The target is a bacterial PepSY domain-containing protein, and the sequence used here may be a single domain of it. Its binding site is a helical surface with charged residues at one end, a largely nonpolar middle, and an adjoining loop at the other end.

Target sequence: MFNRNKKLDKADLDELREKAKLIKQHIAIAQALDMQKNTWLVSLFSKYGLDGNKEWSFDLKTGEITEVNQKKGGEK

The starting design is an 87-residue minibinder: NEEEEDRRNPLAFRLLKKQLKNLLPKFEEYIEEVELTGKVDPEKIKKAKEQAKKFKRQLKGVKSIKELLEFVKEVLPIIFEIIAILQ

Here is the predicted structure of the unmutated complex.
């Protein structure tokens, strides 16, 4: 056997696996909540007259709705 | 072909569907990390994996924004419940 790499002992590997699990758990939760938020926002498009063929930004501080990538050159 | 389907659906649909397509693999990664700990009943792991695969298959059949919104409303609570059960 020519493996020269050190290996975590069982206790340390178990701890690493627990930390990785918690990281993946929080990532999955955060992404599900973000999806829930975006799904709800899309359900509001008709209420605010938003075009579903455009991308919209919703300011968390003010509630202002703006089109993503809209520029003054939009008159082009 | 996929480009033609994209043009038939509004941007909101395409963005949300893409978001869900990206979420389901992250949910699967979590299940795999739980499995590696060896601390959770293998039957619970098996059921969680089966549910994730079922969601991925069902998502392929979602063709409208109305269907997508309804599907997400069913999927996300189940994802939260499974995460709580597996922790």
């Amino acid at each position: 056997m020519f493996n020269r790499n050190k290996k975590l002992d069982k206790a340390d590997l178990d701890e690493l696996r627990e930390k990785a699990k918690l990281i993946k758990q929080h990532i999955a939760i955060a992404q599900a909540l973000d999806m829930q938020k975006n799904t709800w926002l899309v359900s509001l498009f008709s209420k605010y007259g938003l075009d579903g063929n455009k991308e919209w930004s919703f300011d968390l501080k003010t509630g202002e709705i703006t089109e993503v990538n809209q520029k003054k050159g939009g008159e082009k | 072909n996929e480009e033609e389907e994209d043009r038939r659906n509004p941007l909101a649909f395409r963005l949300l569907k893409k978001q869900l397509k990206n979420l389901l693999p992250k949910f699967e990664e979590y299940i795999e990390e739980v499995e590696l700990t060896g601390k959770v009943d293998p039957e619970k792991i098996k059921k969680a994996k089966e549910q994730a695969k079922k969601f991925k298959r069902q998502l392929k059949g979602v063709k409208s924004i109305k269907e997508l919104l309804e599907f997400v409303k069913e999927v996300l609570p189940i994802i939260f419940e499974i995460i709580a059960i597996l922790q």

The binder meets the site mainly through its first and third helices. Each variant is made from the baseline, the best design so far, and compared with it; edited positions always belong to the binder. All structures and outcomes are computed, and none is confirmed by experiment.

Were the binder to take on L to V at position 16, the predicted result would be a large loss of binding. In the baseline, this first-helix leucine rests against target M35, N38, T39 and V42. With valine, the binder has no reliable placement on the target. Valine is shorter and less favorable in a helix, so it probably cannot fill the same space.

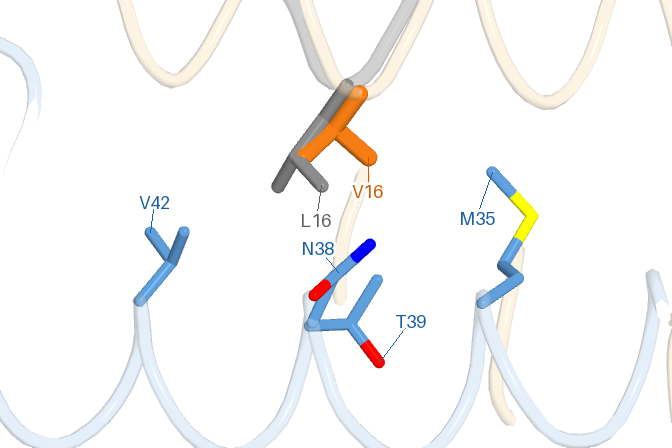
L to V at binder position 16, with the old side chain in gray, the new one in orange, and target M35, N38, T39 and V42 in blue. Here and below, any dashes link polar atoms that lie close in one sampled model; the description keeps to bonds found in a majority of the models.

In the variant with L to R at position 23, predicted recognition of the target is far poorer. The leucine, two turns along the same helix, covers target Q31, A32 and M35, and no convincing complex emerges with arginine. A likely reason is the cost of burying a positive charge against this mostly nonpolar patch.

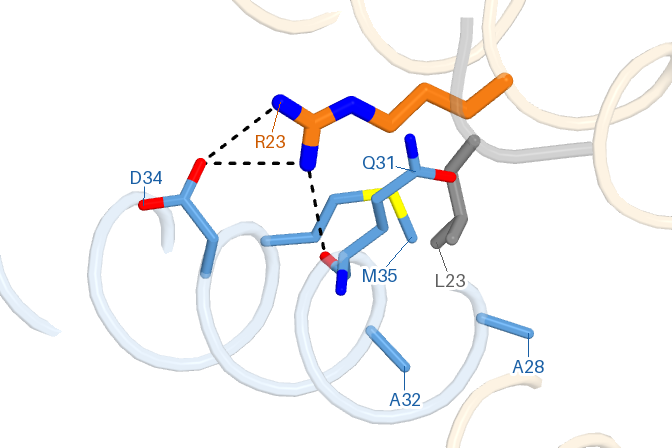
L to R at position 23, near target A28, Q31, A32, D34 and M35.

The form with L to Y at position 20, E to W at position 33 and Q to Y at position 87 is expected to grip the target much less tightly. Originally, binder L20 touches target M35, binder E33 lies against target K21 and K24, and the binder's terminal Q87 hydrogen-bonds to target Q25. With three bulky aromatic rings added, the binding arrangement becomes uncertain, and no single edit can be blamed.

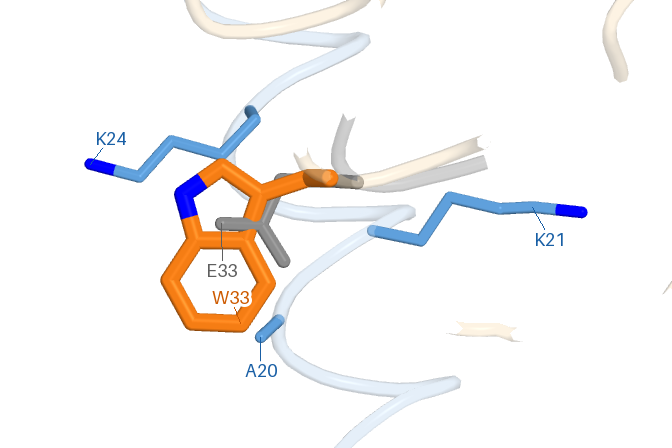
E to W at position 33, beside target A20, K21 and K24.

With E to R at position 33 alone, computed affinity declines relative to the baseline. The glutamate sits against target K21 and K24, so arginine would bring a long, positive side chain close to two lysines. Repulsion or crowding is plausible, although the variant's structure is too uncertain to show either.

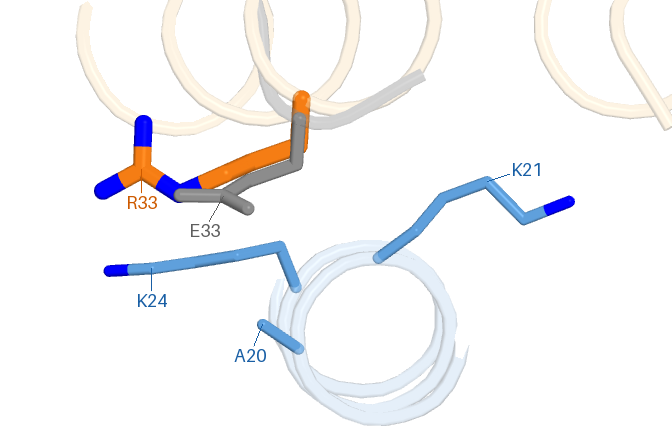
E to R at position 33, with target A20, K21 and K24.

For T to V at position 37, the prediction is stronger binding. Threonine, late in the first helix, contacts target R17 and K21; valine keeps both and adds target E18. Replacing a hydroxyl with a methyl group probably suits the hydrocarbon stems of these charged residues. Binder L23 loses its contact with target M35, and binder K39 its packing against target E18, but the variant becomes the baseline.

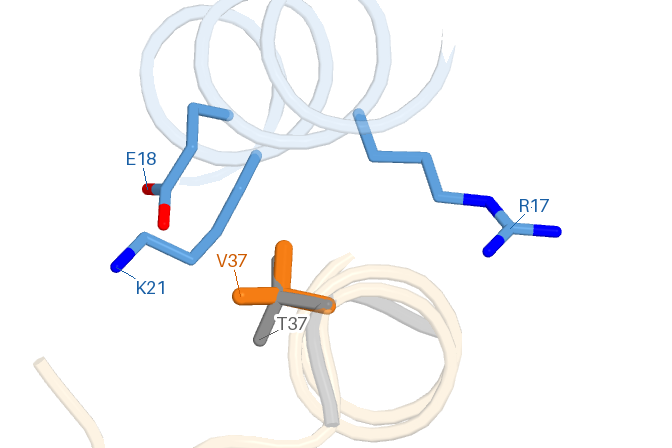
T to V at position 37, among target R17, E18 and K21.

Were the binder to adopt K to R at position 26, E to Y at position 33 and L to M at position 36, modelled binding would weaken. Arginine keeps the contact with target Q31. Tyrosine retains the packing against target A20, K21 and K24 and hydrogen-bonds to the backbone of target R17, while methionine only grazes R17, on which the leucine rested. Binder V37 also leaves target E18 and K21, and binder Y30 loses its hydrogen bond to target Q25. These losses may outweigh the new bond.

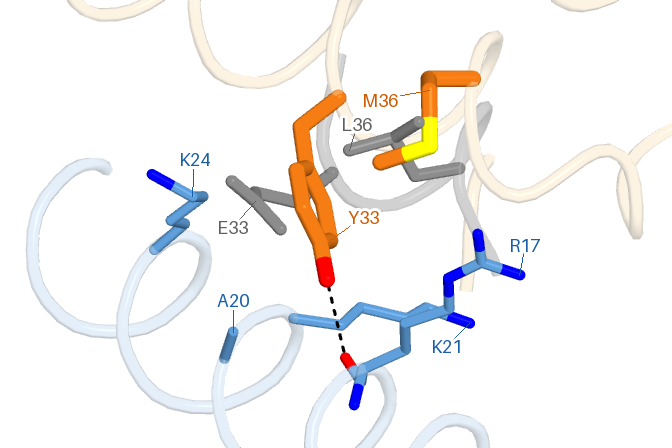
E to Y at position 33 and L to M at position 36, with target R17, A20, K21 and K24.

In the variant with V to A at position 34, computed recognition is much poorer. Valine presses against target K21, which alanine scarcely reaches. Hydrogen bonds from binder Y30 to target Q25 and from binder L11 to target G52 also disappear, suggesting that the valine helps seat the whole first helix.

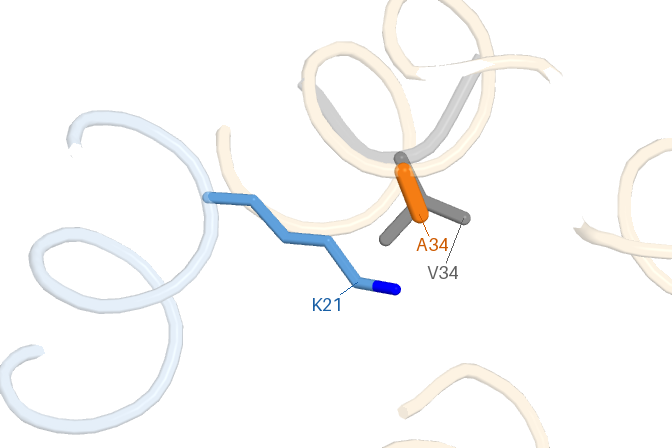
V to A at position 34, next to target K21.

The form with L to K at position 69 is predicted to hold the target less tightly. Both side chains reach from the third helix to target T39, so the contacts alone do not explain the decline. Lysine may pay a price for bringing its charge partly out of water.

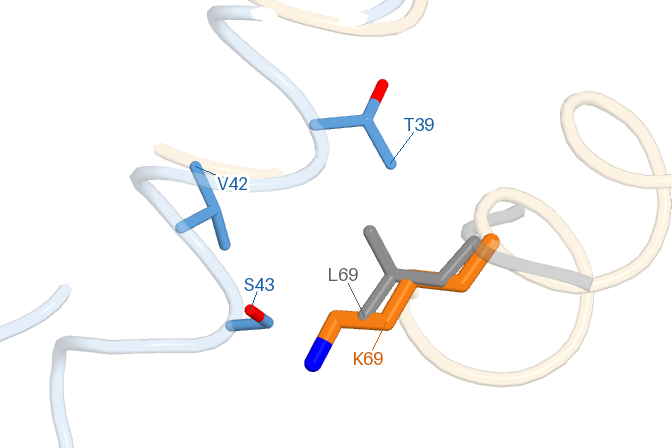
L to K at position 69, near target T39, V42 and S43.

With L to F at position 23, K to I at position 26 and L to F at position 76, affinity falls below the baseline in silico. Both phenylalanines keep the leucines' contacts, and binder F23 adds target A28, but isoleucine only brushes target Q31. Binder L16 and V72 both lose touch with target M35, while binder E33 gains a salt bridge to target K24. The larger rings may disturb the central packing, though the edits are not tested separately.

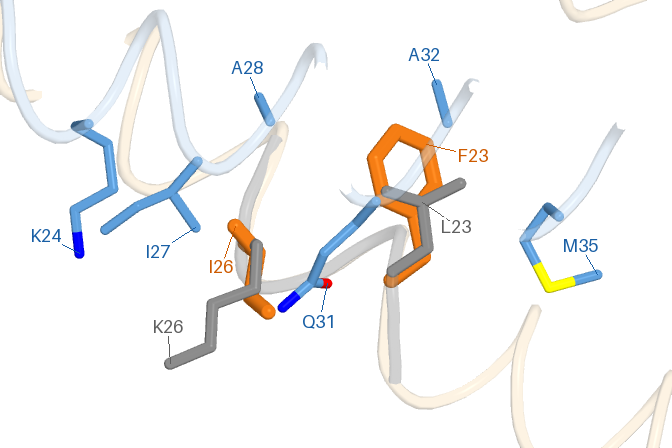
L to F at position 23 and K to I at position 26, with target K24, I27, A28, Q31, A32 and M35.

For E to A at position 33, the prediction is enhanced binding. Glutamate contacts target A20, K21 and K24, whereas alanine touches only K21, so added contact cannot be the explanation. Alanine favors helix formation, and its small size may let the helix settle more comfortably beside the lysines. The edit joins V37 in the baseline.

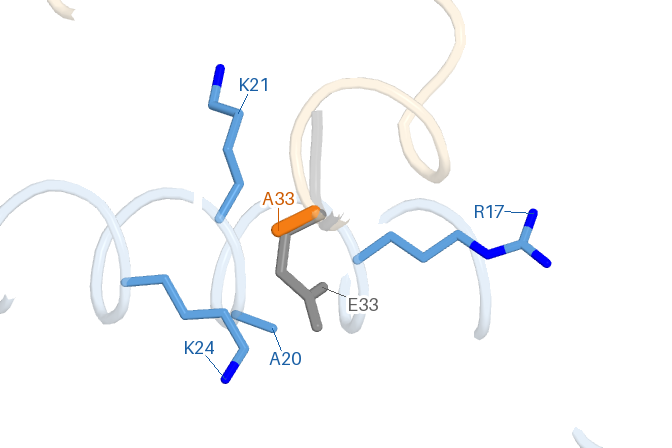
E to A at position 33, near target R17, A20, K21 and K24.

Were the binder to carry V to D at position 34, V to S at position 72 and F to I at position 80, the expected result would be a loss of binding. Aspartate adds a salt bridge to target K21, and serine a hydrogen bond to target T39. However, serine gives up target M35, isoleucine gives up target L33, and binder Q87 no longer bonds to target Q25. New polar bonds must displace bonds to water, and here they probably fail to repay the lost nonpolar packing.

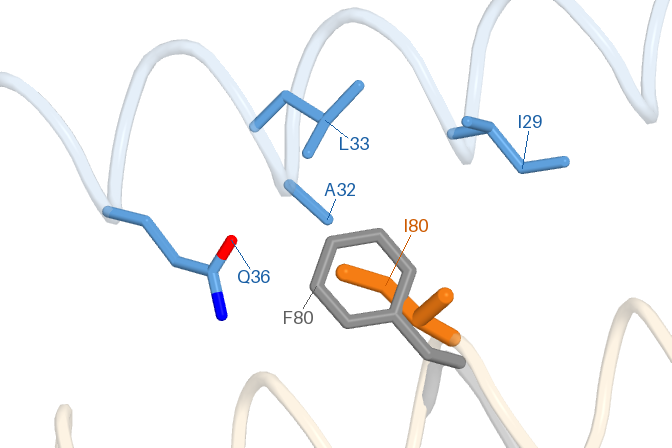
F to I at position 80, with target I29, A32, L33 and Q36.

In the variant with A to L at position 33, predicted recognition is far poorer. Leucine regains target A20 and K24, but binder K26 loses target Q31, binder Y30 loses target K21, and binder Q87 loses its bond to target Q25. As with arginine, bulk at this position appears to compromise the wider fit.

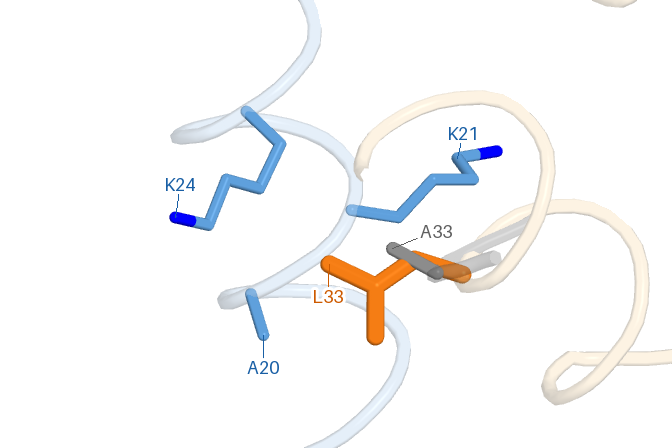
A to L at position 33, beside target A20, K21 and K24.

The form with F to L at position 27 is modelled to grip the target about as tightly as the baseline. Either side chain only skims target A28, consistent with a minor part in the interface. The baseline keeps phenylalanine.

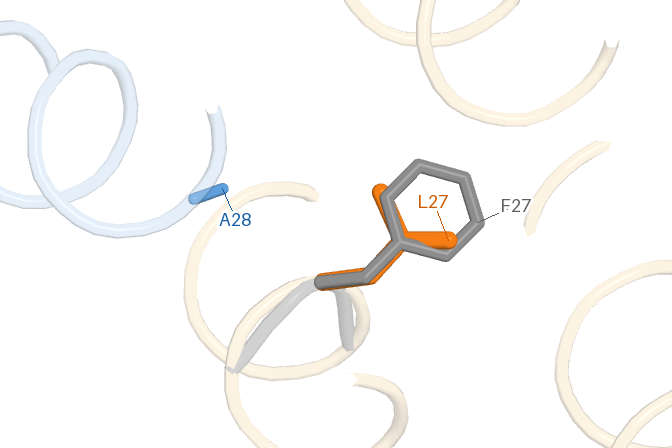
F to L at position 27, near target A28.

With L to N at position 76, computed affinity declines. This third-helix leucine spans target A32, M35 and Q36. Asparagine hydrogen-bonds to the backbone of target A32 but abandons the other two, and the bond from binder Q87 to target Q25 is also lost. A short amide seems a poor substitute for broad nonpolar coverage.

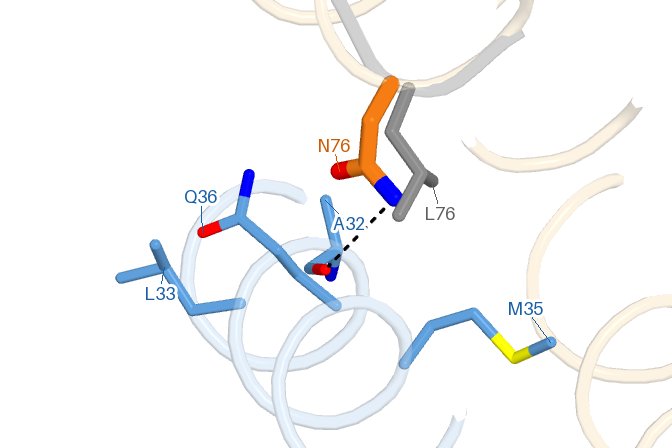
L to N at position 76, with target A32, L33, M35 and Q36.

For P to A at position 10, the prediction is improved binding. Proline, early in the first helix, rests on G52 of the target's loop. Alanine instead makes a backbone hydrogen bond to target N53. The backbone of binder R7 also bonds to target N53, and that of binder R8 to target G52 and N53, although binder L11 loses its bond to target G52 and its contact with target E55. Proline constrains the chain and lacks an amide hydrogen, so its removal plausibly frees this segment to pair with the loop. The edit is carried forward.

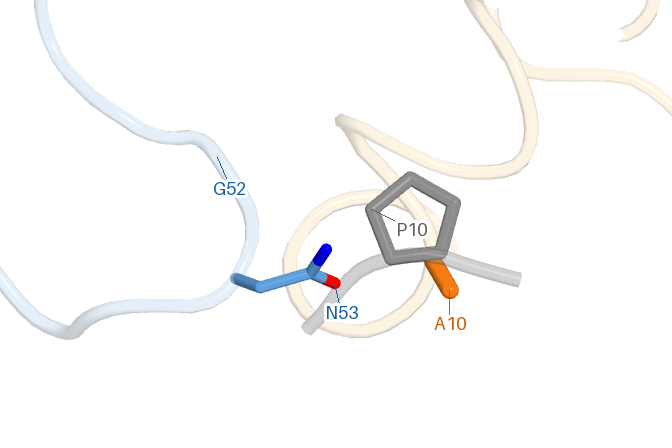
P to A at position 10, beside target G52 and N53.

Were the binder to take on L to K at position 20, predicted binding would drop sharply. Leucine lies against target M35, and the lysine variant finds no dependable way to dock. A charge is probably hard to accommodate among the nonpolar side chains surrounding that methionine.

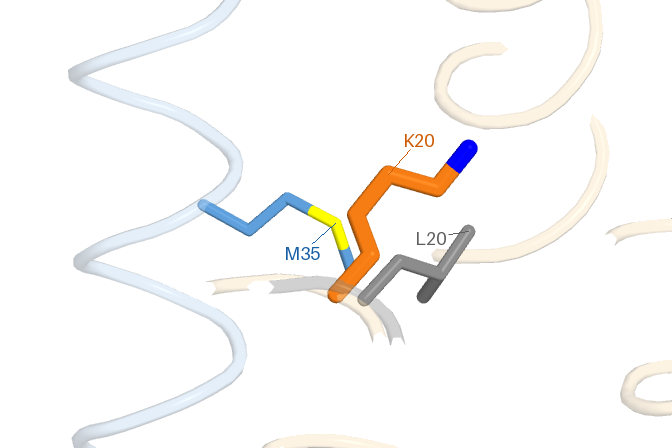
L to K at position 20, next to target M35.

In the variant with V to I at position 72, modelled recognition is essentially unchanged. Isoleucine contacts target M35 and T39 just as valine does, while binder L69 slips off target T39. The extra carbon seems tolerated without benefit, and valine stays in the baseline.

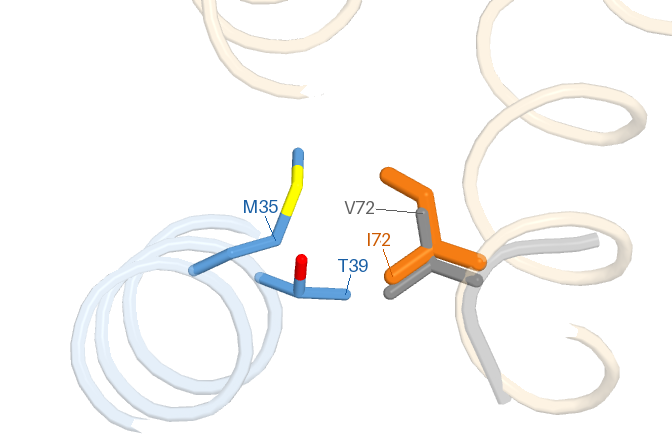
V to I at position 72, with target M35 and T39.

The form with R to T at position 8, L to N at position 16 and L to W at position 20 is expected to bind far less tightly. In the baseline, the backbone of binder R8 bonds to the target's loop and both leucines contact target M35. The variant yields no trustworthy complex. Earlier single edits make the two leucine replacements likely causes, but their shares cannot be separated here.

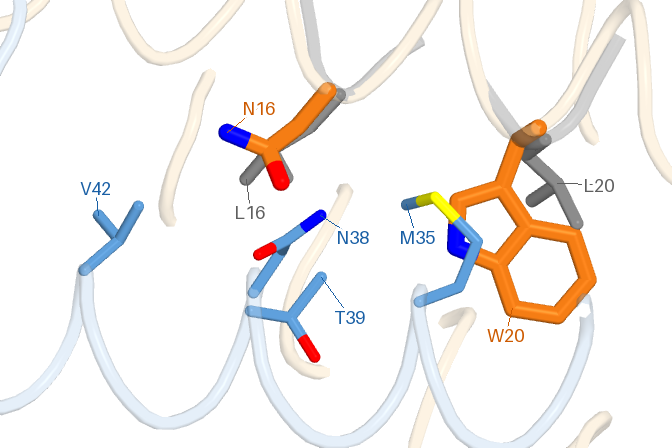
L to N at position 16 and L to W at position 20, with target M35, N38, T39 and V42.

With P to E at position 25, F to V at position 27 and S to R at position 64, computed affinity improves over the baseline. Positions 25 and 64 make no lasting target contact before or after, and position 27 still only grazes target A28. The gains appear elsewhere: binder A12, L23 and A33 now pack against target G52, M35 and K24, respectively. Removing a mid-helix proline may let the first helix lie better, but no edit is isolated, and all three are kept.

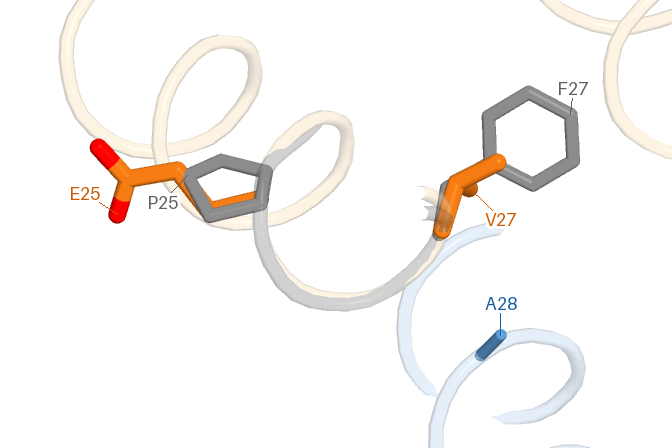
F to V at position 27 and P to E at position 25, with target A28.

This last variant is the best overall and is predicted to bind far better than the starting design. It carries A10, E25, V27, A33, V37 and R64.

Final sequence: NEEEEDRRNALAFRLLKKQLKNLLEKVEEYIEAVELVGKVDPEKIKKAKEQAKKFKRQLKGVKRIKELLEFVKEVLPIIFEIIAILQ

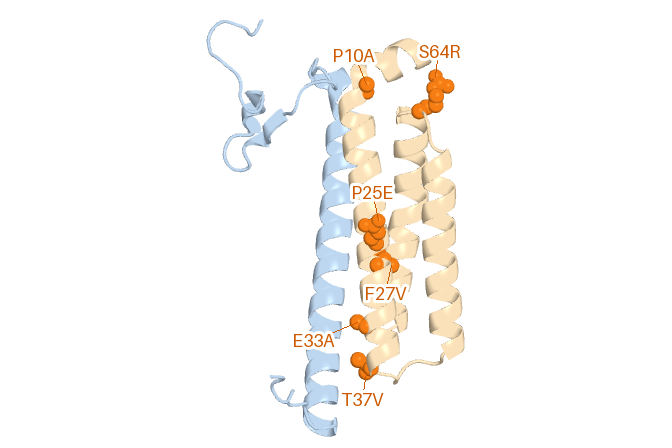
The final complex, with the target in pale blue, the binder in pale orange, and side chains that differ from the start as orange spheres.

Against this target, the predictions favor a nonpolar center built around target A32, M35, T39 and V42. On the binder, that means leucines at positions 16, 20, 23, 69 and 76, with valine or isoleucine at 72. Charged, polar or shorter replacements for these leucines fare poorly, as do the combinations that put aromatic rings among them. The final model also has binder F80 and I83 extending the packing, binder Q19 hydrogen-bonding to target D34 and N38, and binder E29 and K39 forming salt bridges with target K24 and E18, though none of these is tested alone.

At the charged end, around target K21, the predictions favor compact nonpolar side chains: alanine at binder position 33 and valines at 34 and 37. Bulk at 33 and trimming at 34 are best avoided. At the other end, they favor alanine over proline at binder position 10, with the nearby backbone free to hydrogen-bond to target G52 and N53. Throughout, they favor preserving the fit of both helices over adding a local contact or polar bond at its expense.